Substitutions in a nanobody against dihydroneopterin aldolase

The target is dihydroneopterin aldolase from Betaproteobacteria.

Target sequence: MSVRMIARGIAVEMYVGIRDFEYQTPQTVIVNVEAEAALAYRPRDIGECLDYTRMCDFVHAWKDRPHTELVETLLFDVVEFCFADARVTRVDVEILKPTVIAQADAVGVGMRVTRADYQQLRVNRSAT

Starting nanobody, numbered sequentially along the chain: QVQLVESGGGLVQAGGSLRLSCAASGLDFEYHSLGWFRQAPGKEREFVAAITFVGDTEYADSVKGRFTISRDNSKNTQYLQMNSLKPEDTAVYYCAASGTSSIRRERYYGYWGQGTQVTVSS

Here is the predicted structure of the unmutated complex.
């Protein structure tokens, strides 16, 4: 038995990307995230385990970051934030920049990460 | 407006201890990684310690085992406990905040305090 926290369309204005104009003007970044957790045998803890309000607050704090060159940095931070709860077994995250390319409504990158994948990602990030 | 204010610096003899504090206003520490950097006269500013937004800590090799970083999000404050101080630890210590879990390089930190002087005499 599992439960999913779902937060779609979390919008934040921030400086992101490597193109010249991206350093001068903030862009709207859209985060879609889903975190799956094993249901604990303590039903009173379910709401505390998967709090989408905290996820929204975390993303909104990105407005305070210095310029972020790689969107992948943002993906890893969402994964890290979600897996801080030991019950989380899988995270699906995507980060989109709307209307950046004339042929698309939005473009971006995403990740699907299990807890096993996360452990490997932590090893790689701690080496940098 | 965001402000980070360091306190707890001063003069201490070698082998002694100091505890630095950094309090924030205008910024919620709960969603930020926090760091300490230091700069000795004539040298580049260097990483000392950091704690991520999920509680993971890192230390420079030169301070590992002697310094401990911690945070109290309810007081919007971080701390650096510095034990077994050496004259080489003499520097201005800067509090910093970042939104990312990449925490060793100063370029990842968007907010900085004014610094507090730590002087370790022999």
């Amino acid at each position: 038995m599992s439960v999913r926290m779902i937060a779609r369309g979390i919008a934040v204005e921030m400086y992101v990307g490597i193109r010249d104009f991206e350093y001068q003007t903030p862009q709207t970044v859209i985060v879609n995230v889903e975190a799956e957790a094993a249901l604990a045998y303590r039903p009173r803890d379910i709401g505390e385990c998967l709090d989408y309000t905290r996820m929204c607050d975390f993303v909104h704090a990105w407005k305070d970051r210095p310029h972020t060159e790689l969107v992948e940095t943002l993906l890893f931070d969402v994964v890290e934030f979600c897996f801080a709860d030991a019950r989380v077994t899988r995270v699906d995250v995507e980060i989109l920049k709307p209307t950046v390319i004339a042929q698309a409504d939005a473009v971006g990158v995403g990740m699907r990460v299990t807890r096993a994948d996360y452990q490997q990602l932590r090893v790689n990030r701690s080496a940098t | 407006q965001v402000q980070l204010v360091e306190s707890g610096g001063g003069l201490v003899q070698a082998g002694g201890s100091l505890r630095l504090s950094c309090a924030a206003s205008g910024l919620d520490f709960e969603y930020h990684s926090l760091g300490w950097f230091r700069q000795a006269p004539g040298k580049e500013r260097e990483f000392v310690a950091a704690i991520t937004f999920v509680g993971d800590t890192e230390y420079a090799d030169s301070v590992k085992g002697r310094f401990t970083i911690s945070r109290d999000n309810s007081k919007n404050t971080q701390y650096l406990q510095m034990n077994s101080l050496k004259p080489e630890d003499t520097a201005v210590y800067y509090c910093a905040a970042s939104g990312t879990s990449s925490i060793r390089r100063e370029r990842y930190y968007g907010y900085w305090g004014q610094g507090t002087q730590v002087t370790v005499s022999s």

Every structure and outcome here comes from computation, and no affinity has been measured.

1. Problem: Would Y31A strengthen the binder's grip on the target? Solution: No, the predicted grip weakens. In CDR1, the binder's Y31 lies against target D57, F58 and F81, and with alanine the binder has no reliable placement. A methyl group probably cannot replace a ring on this largely aromatic patch. The starting sequence remains the working design.

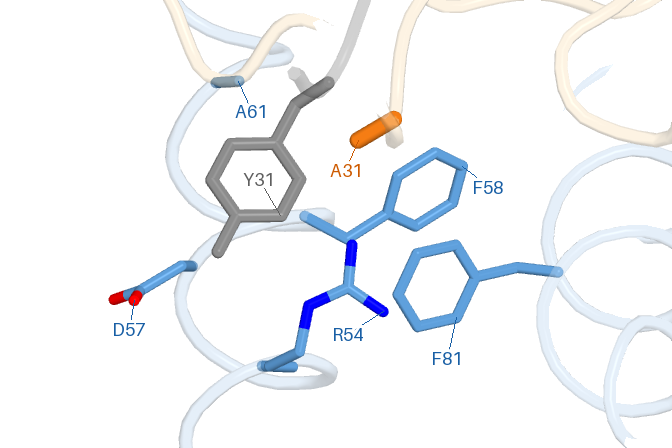
Y31A near target D57, F58 and F81, with the old side chain gray, the new one orange and target residues blue. Dashes in these pictures mark polar contacts in a single prediction; the discussion ignores those that don't recur across predictions.

2. Problem: How does the Y108D mutant stack up against the working design? Solution: Ahead of it in predicted binding. Tyrosine and aspartate alike only graze target P66 from CDR3. Elsewhere, binder H32 now rests against and hydrogen-bonds to target D64, and binder T100 gains a hydrogen bond to target R65, so the benefit may be indirect. Y108D joins the working design.

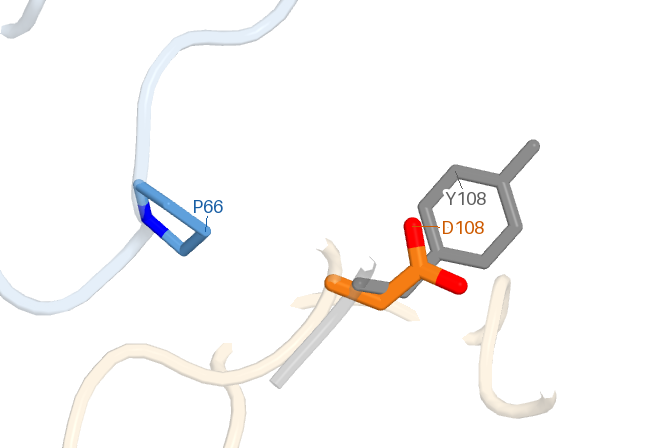
Y108D beside target P66.

3. Problem: In what direction, if any, would S101N move binding? Solution: Sharply downward, in the prediction. Binder S101, in CDR3, hydrogen-bonds to target D77 and R125, with its backbone also bonding to D77. The mutant finds no dependable position. Asparagine can form hydrogen bonds too, but perhaps not with the geometry this site needs. Serine stays.

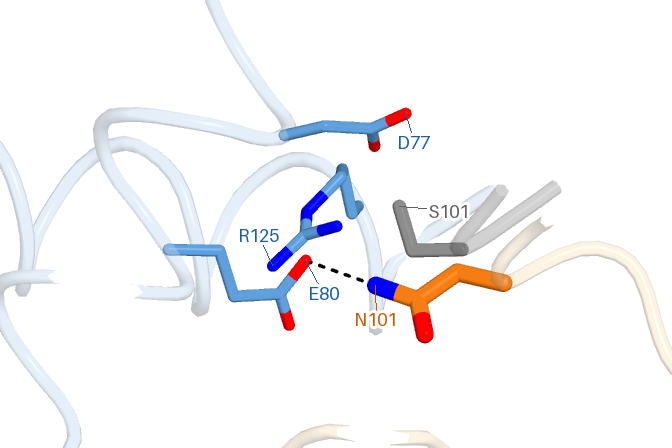
S101N near target D77, E80 and R125.

4. Problem: What does G99L/S102D do to the interaction? Solution: It greatly loosens the modelled interaction. In CDR3, the backbone of binder G99 hydrogen-bonds to target R65, while binder S102 just brushes target T73 and R125. The mutant cannot be placed with confidence. Leucine may crowd the loop or restrict its backbone, though the aspartate could also be responsible. Both are discarded.

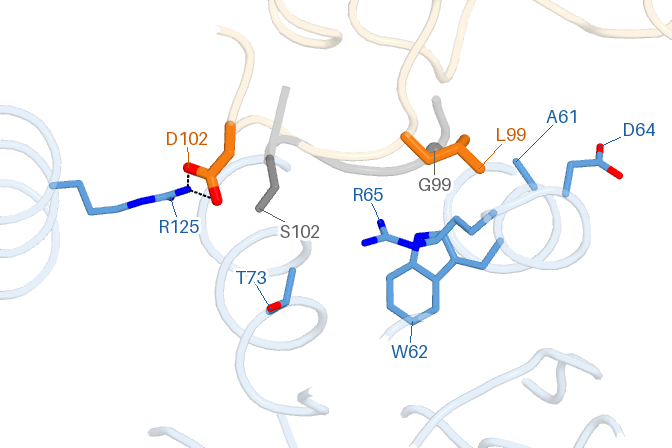
G99L/S102D near target D64, R65, T73 and R125.

5. Problem: If we swap in S101R/Y109L, does the binder hold on any differently? Solution: Yes, it is predicted to lose hold. The substitutions replace the serine that bonds to target D77 and R125 and a CDR3 tyrosine that skims target P66, and no trustworthy complex emerges. Arginine could pair with D77, but it may be too long or be repelled by R125. The leucine's share is unknown, and neither is kept.

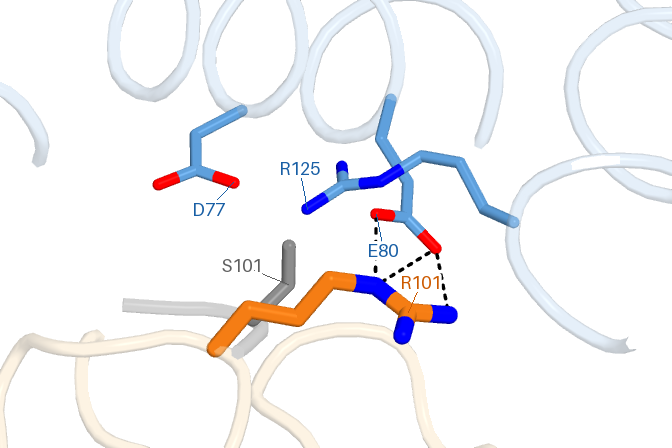
S101R near target D77, E80 and R125.

6. Problem: Would F53L/S101N strengthen the grip? Solution: No, the computed grip is far weaker. Binder F53, in CDR2, nestles against target F58, D77, E80 and F81, and the mutant has no settled placement. Since S101N was very damaging alone, this says little about leucine itself. The working design is unchanged.

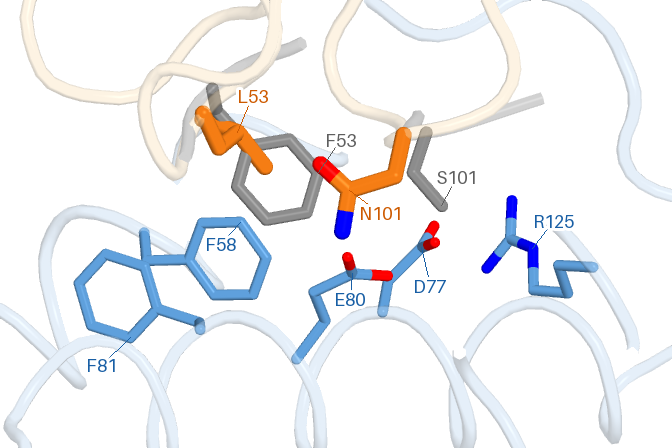
F53L/S101N near target F58, D77, F81 and R125.

7. Problem: How does F53N compare with the working design? Solution: Far behind it in predicted binding. With asparagine replacing the ring that meets target F58, D77, E80 and F81, the binder's position becomes uncertain. A small polar amide is probably a poor partner for the target's phenylalanines. F53 stays.

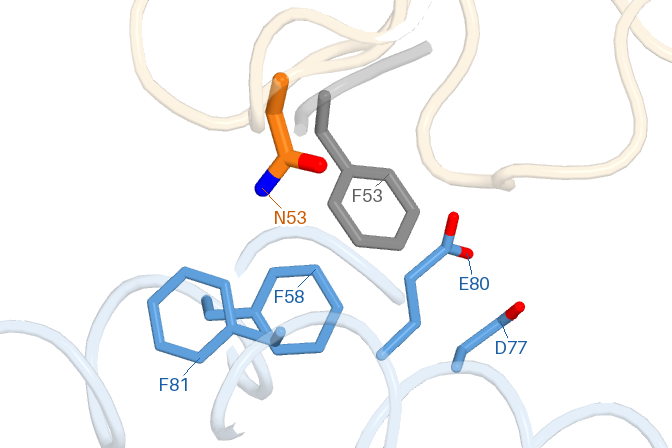
F53N facing target F58, D77, E80 and F81.

8. Problem: Which way, if any, would T100S move binding? Solution: Upward, by prediction. Binder T100, in CDR3, leans on target R65 and hydrogen-bonds to it and to target D77. Serine keeps only the bond to R65, so the contacts do not explain the gain. T100S is carried forward.

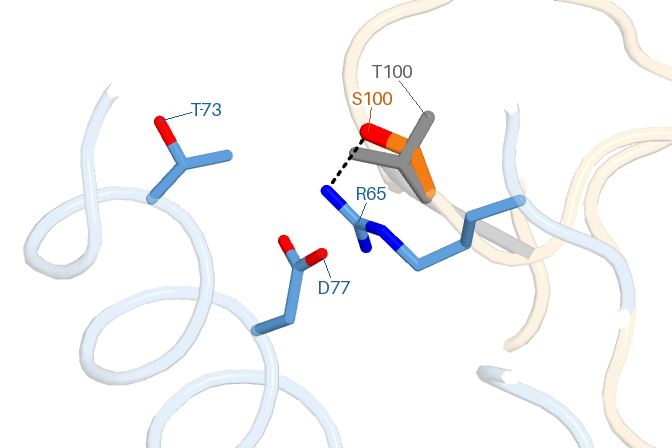
T100S among target R65, T73 and D77.

9. Problem: What does Y31F/D108N do to the interaction? Solution: It loosens the predicted interaction. Phenylalanine still covers target D57, F58 and F81 but lacks the hydrogen bond that Y31 makes to D57 in the working design. Binder N108, like the aspartate, only grazes target P66. Binder S102 gains a hydrogen bond to target R125, but binder H32 lets go of target D64 and binder S100 loses its bond to target R65. Either the missing hydroxyl or the missing charge could matter, and both substitutions are dropped.

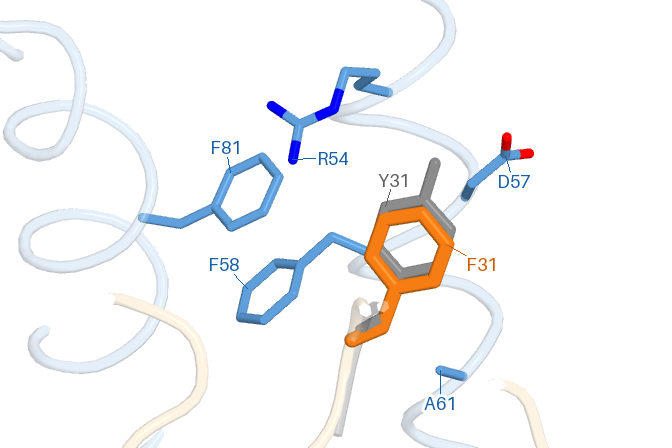
Y31F near target D57, F58 and F81.

10. Problem: With S101H/G110A swapped in, does the binder hold on differently? Solution: Yes, it is expected to hold on better. Histidine gives up serine's bond to target R125 and the backbone bond to target D77, but still hydrogen-bonds to D77 and lays its ring against target T73 and F76. Binder A110, in CDR3, lightly touches target R65 as well as D64 and P66. Binder L27 takes over from H32 against target D64, and binder G99 loses its bond to R65. A compact ring that also hydrogen-bonds may suit position 101 better than asparagine or arginine, although the alanine could contribute. Both enter the working design.

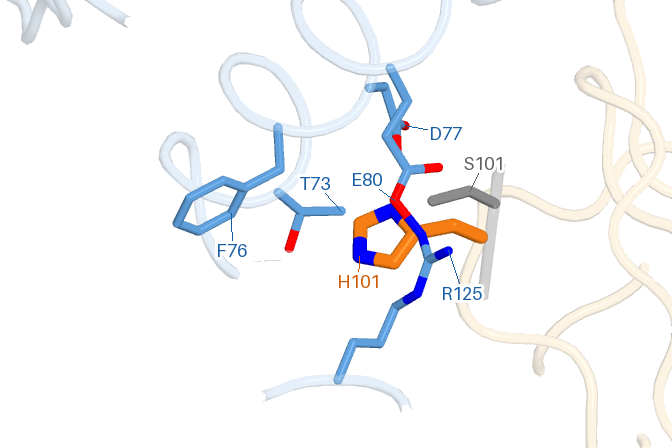
S101H near target T73, F76 and D77.

11. Problem: Would Y31R/S100K strengthen the grip? Solution: No, the predicted grip weakens severely. Binder Y31 sits on target D57, F58 and F81, while S100 now only brushes target R65, T73 and D77. The mutant yields no credible arrangement. It loses the aromatic ring and brings positive charges near target R54 and R65, any of which might hurt. Neither substitution is retained.

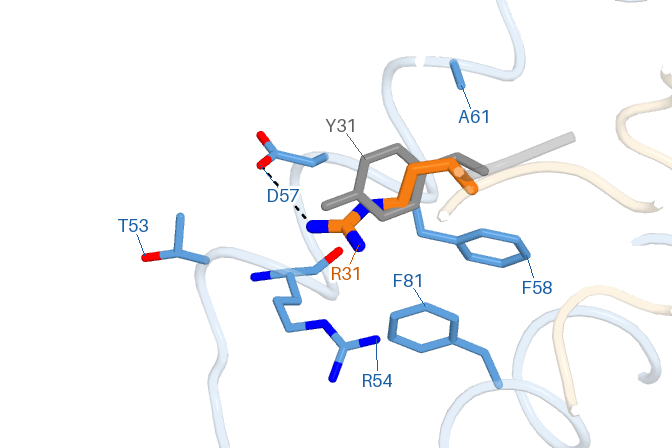
Y31R near target R54, D57, F58 and F81.

12. Problem: How does H32Y stack up against the working design? Solution: Far behind it in computed binding. Binder H32, in CDR1, rests on target A61, and tyrosine adds packing and a hydrogen bond with target D64. Binder Y31 also reaches target R54, and binder G99 and S100 engage target R65. However, binder L27, F53 and V54 lose their contacts with target D64, E80 and A84, respectively. The bigger ring may shift the binder at the expense of CDR2. Histidine stays.

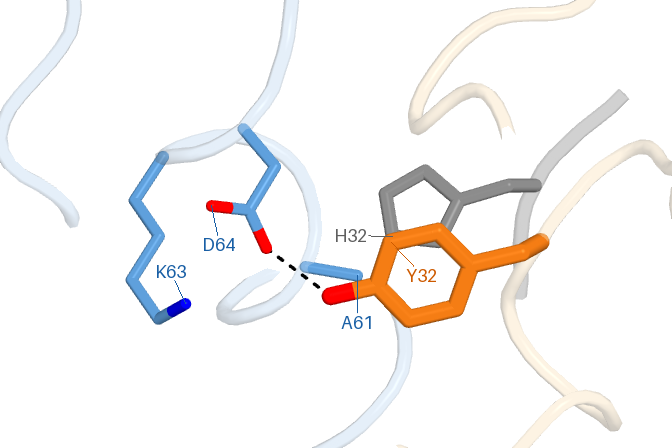
H32Y near target A61, K63 and D64.

13. Problem: In what direction, if any, would S100T/H101S move binding? Solution: Steeply downward, in the model. The restored threonine hydrogen-bonds to target R65 and the serine to target D77, but the ring contact with target T73 and F76 is gone. Binder H32 moves from target A61 to D64, binder L27 leaves D64, and binder G99 bonds to R65 again. The added hydrogen bonds apparently do not make up for the lost packing, though the two reversions cannot be separated here. The working design keeps S100 and H101.

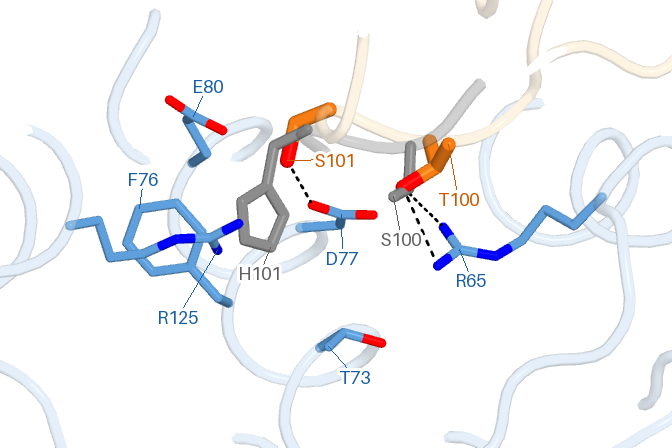
S100T/H101S near target R65, T73, F76 and D77.

14. Problem: What does G55D/S102G do to the interaction? Solution: It tightens the predicted interaction. Neither binder position 55 in CDR2 nor 102 in CDR3 touches the target consistently, before or after. Binder V54 does gain contact with target F81, perhaps through a change in loop shape, but neither substitution can be credited alone. Both are carried forward.

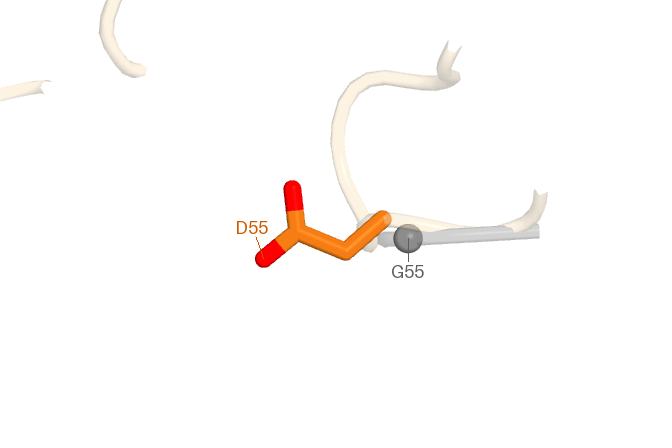
G55D, with no target residue close enough to be drawn.

15. Problem: If we swap in H32K, does the binder hold on any differently? Solution: Yes, it is predicted to hold on better. Lysine keeps histidine's contact with target A61, runs alongside target D64 and forms a salt bridge with it. Binder Y31 also gains contact with target R54. A slim, flexible, positive side chain seems to reach D64 without the disruption that tyrosine causes. H32K is kept.

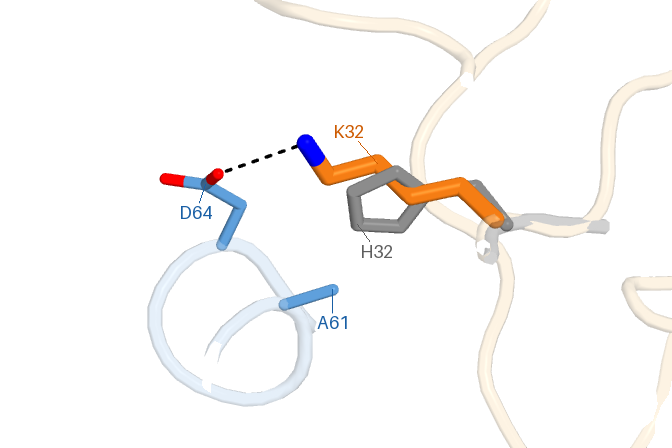
H32K beside target A61 and D64.

The best design overall carries H32K/G55D/T100S/S101H/S102G/Y108D/G110A. It is predicted to bind far better than the start, with a confidently modelled interface.

Final sequence: QVQLVESGGGLVQAGGSLRLSCAASGLDFEYKSLGWFRQAPGKEREFVAAITFVDDTEYADSVKGRFTISRDNSKNTQYLQMNSLKPEDTAVYYCAASGSHGIRRERDYAYWGQGTQVTVSS

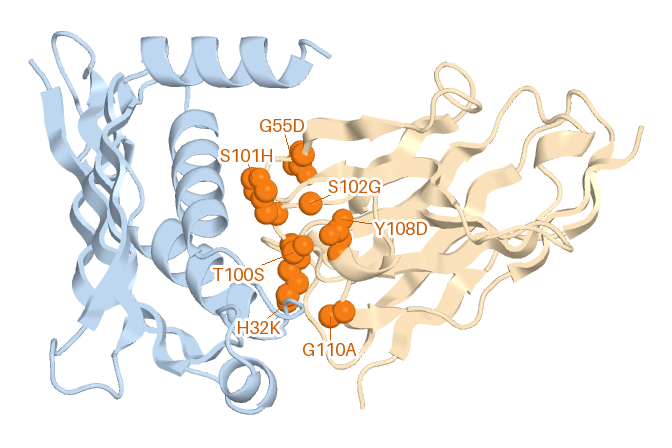
The final complex, with the target pale blue, the binder pale orange and side chains that differ from the start as orange spheres.

The predictions favor aromatic rings at binder positions 31 and 53, with tyrosine and phenylalanine covering the target's helical patch around F58 and F81, and V54 extending the cover to target A84. They favor a flexible positive side chain at binder 32 for target D64, which binder L27, S98 and Y111 also contact. At binder 101 they point to a compact, hydrogen-bonding ring against target T73 and D77, with a small serine at 100. Binder D56 keeps a salt bridge to target R122 throughout from start to final design, despite lying near target E80, but its value is untested. Aspartate at binder 108 is favored even with little direct contact.

The predictions argue against alanine at binder 31, asparagine at 53 or 101, and tyrosine at 32. Arginine at 31 or 101, leucine at 99 and lysine at 100 are also suspect, although each appears only in a double mutant. Extra hydrogen bonds are no sure route to better predicted binding when they come at the cost of packing.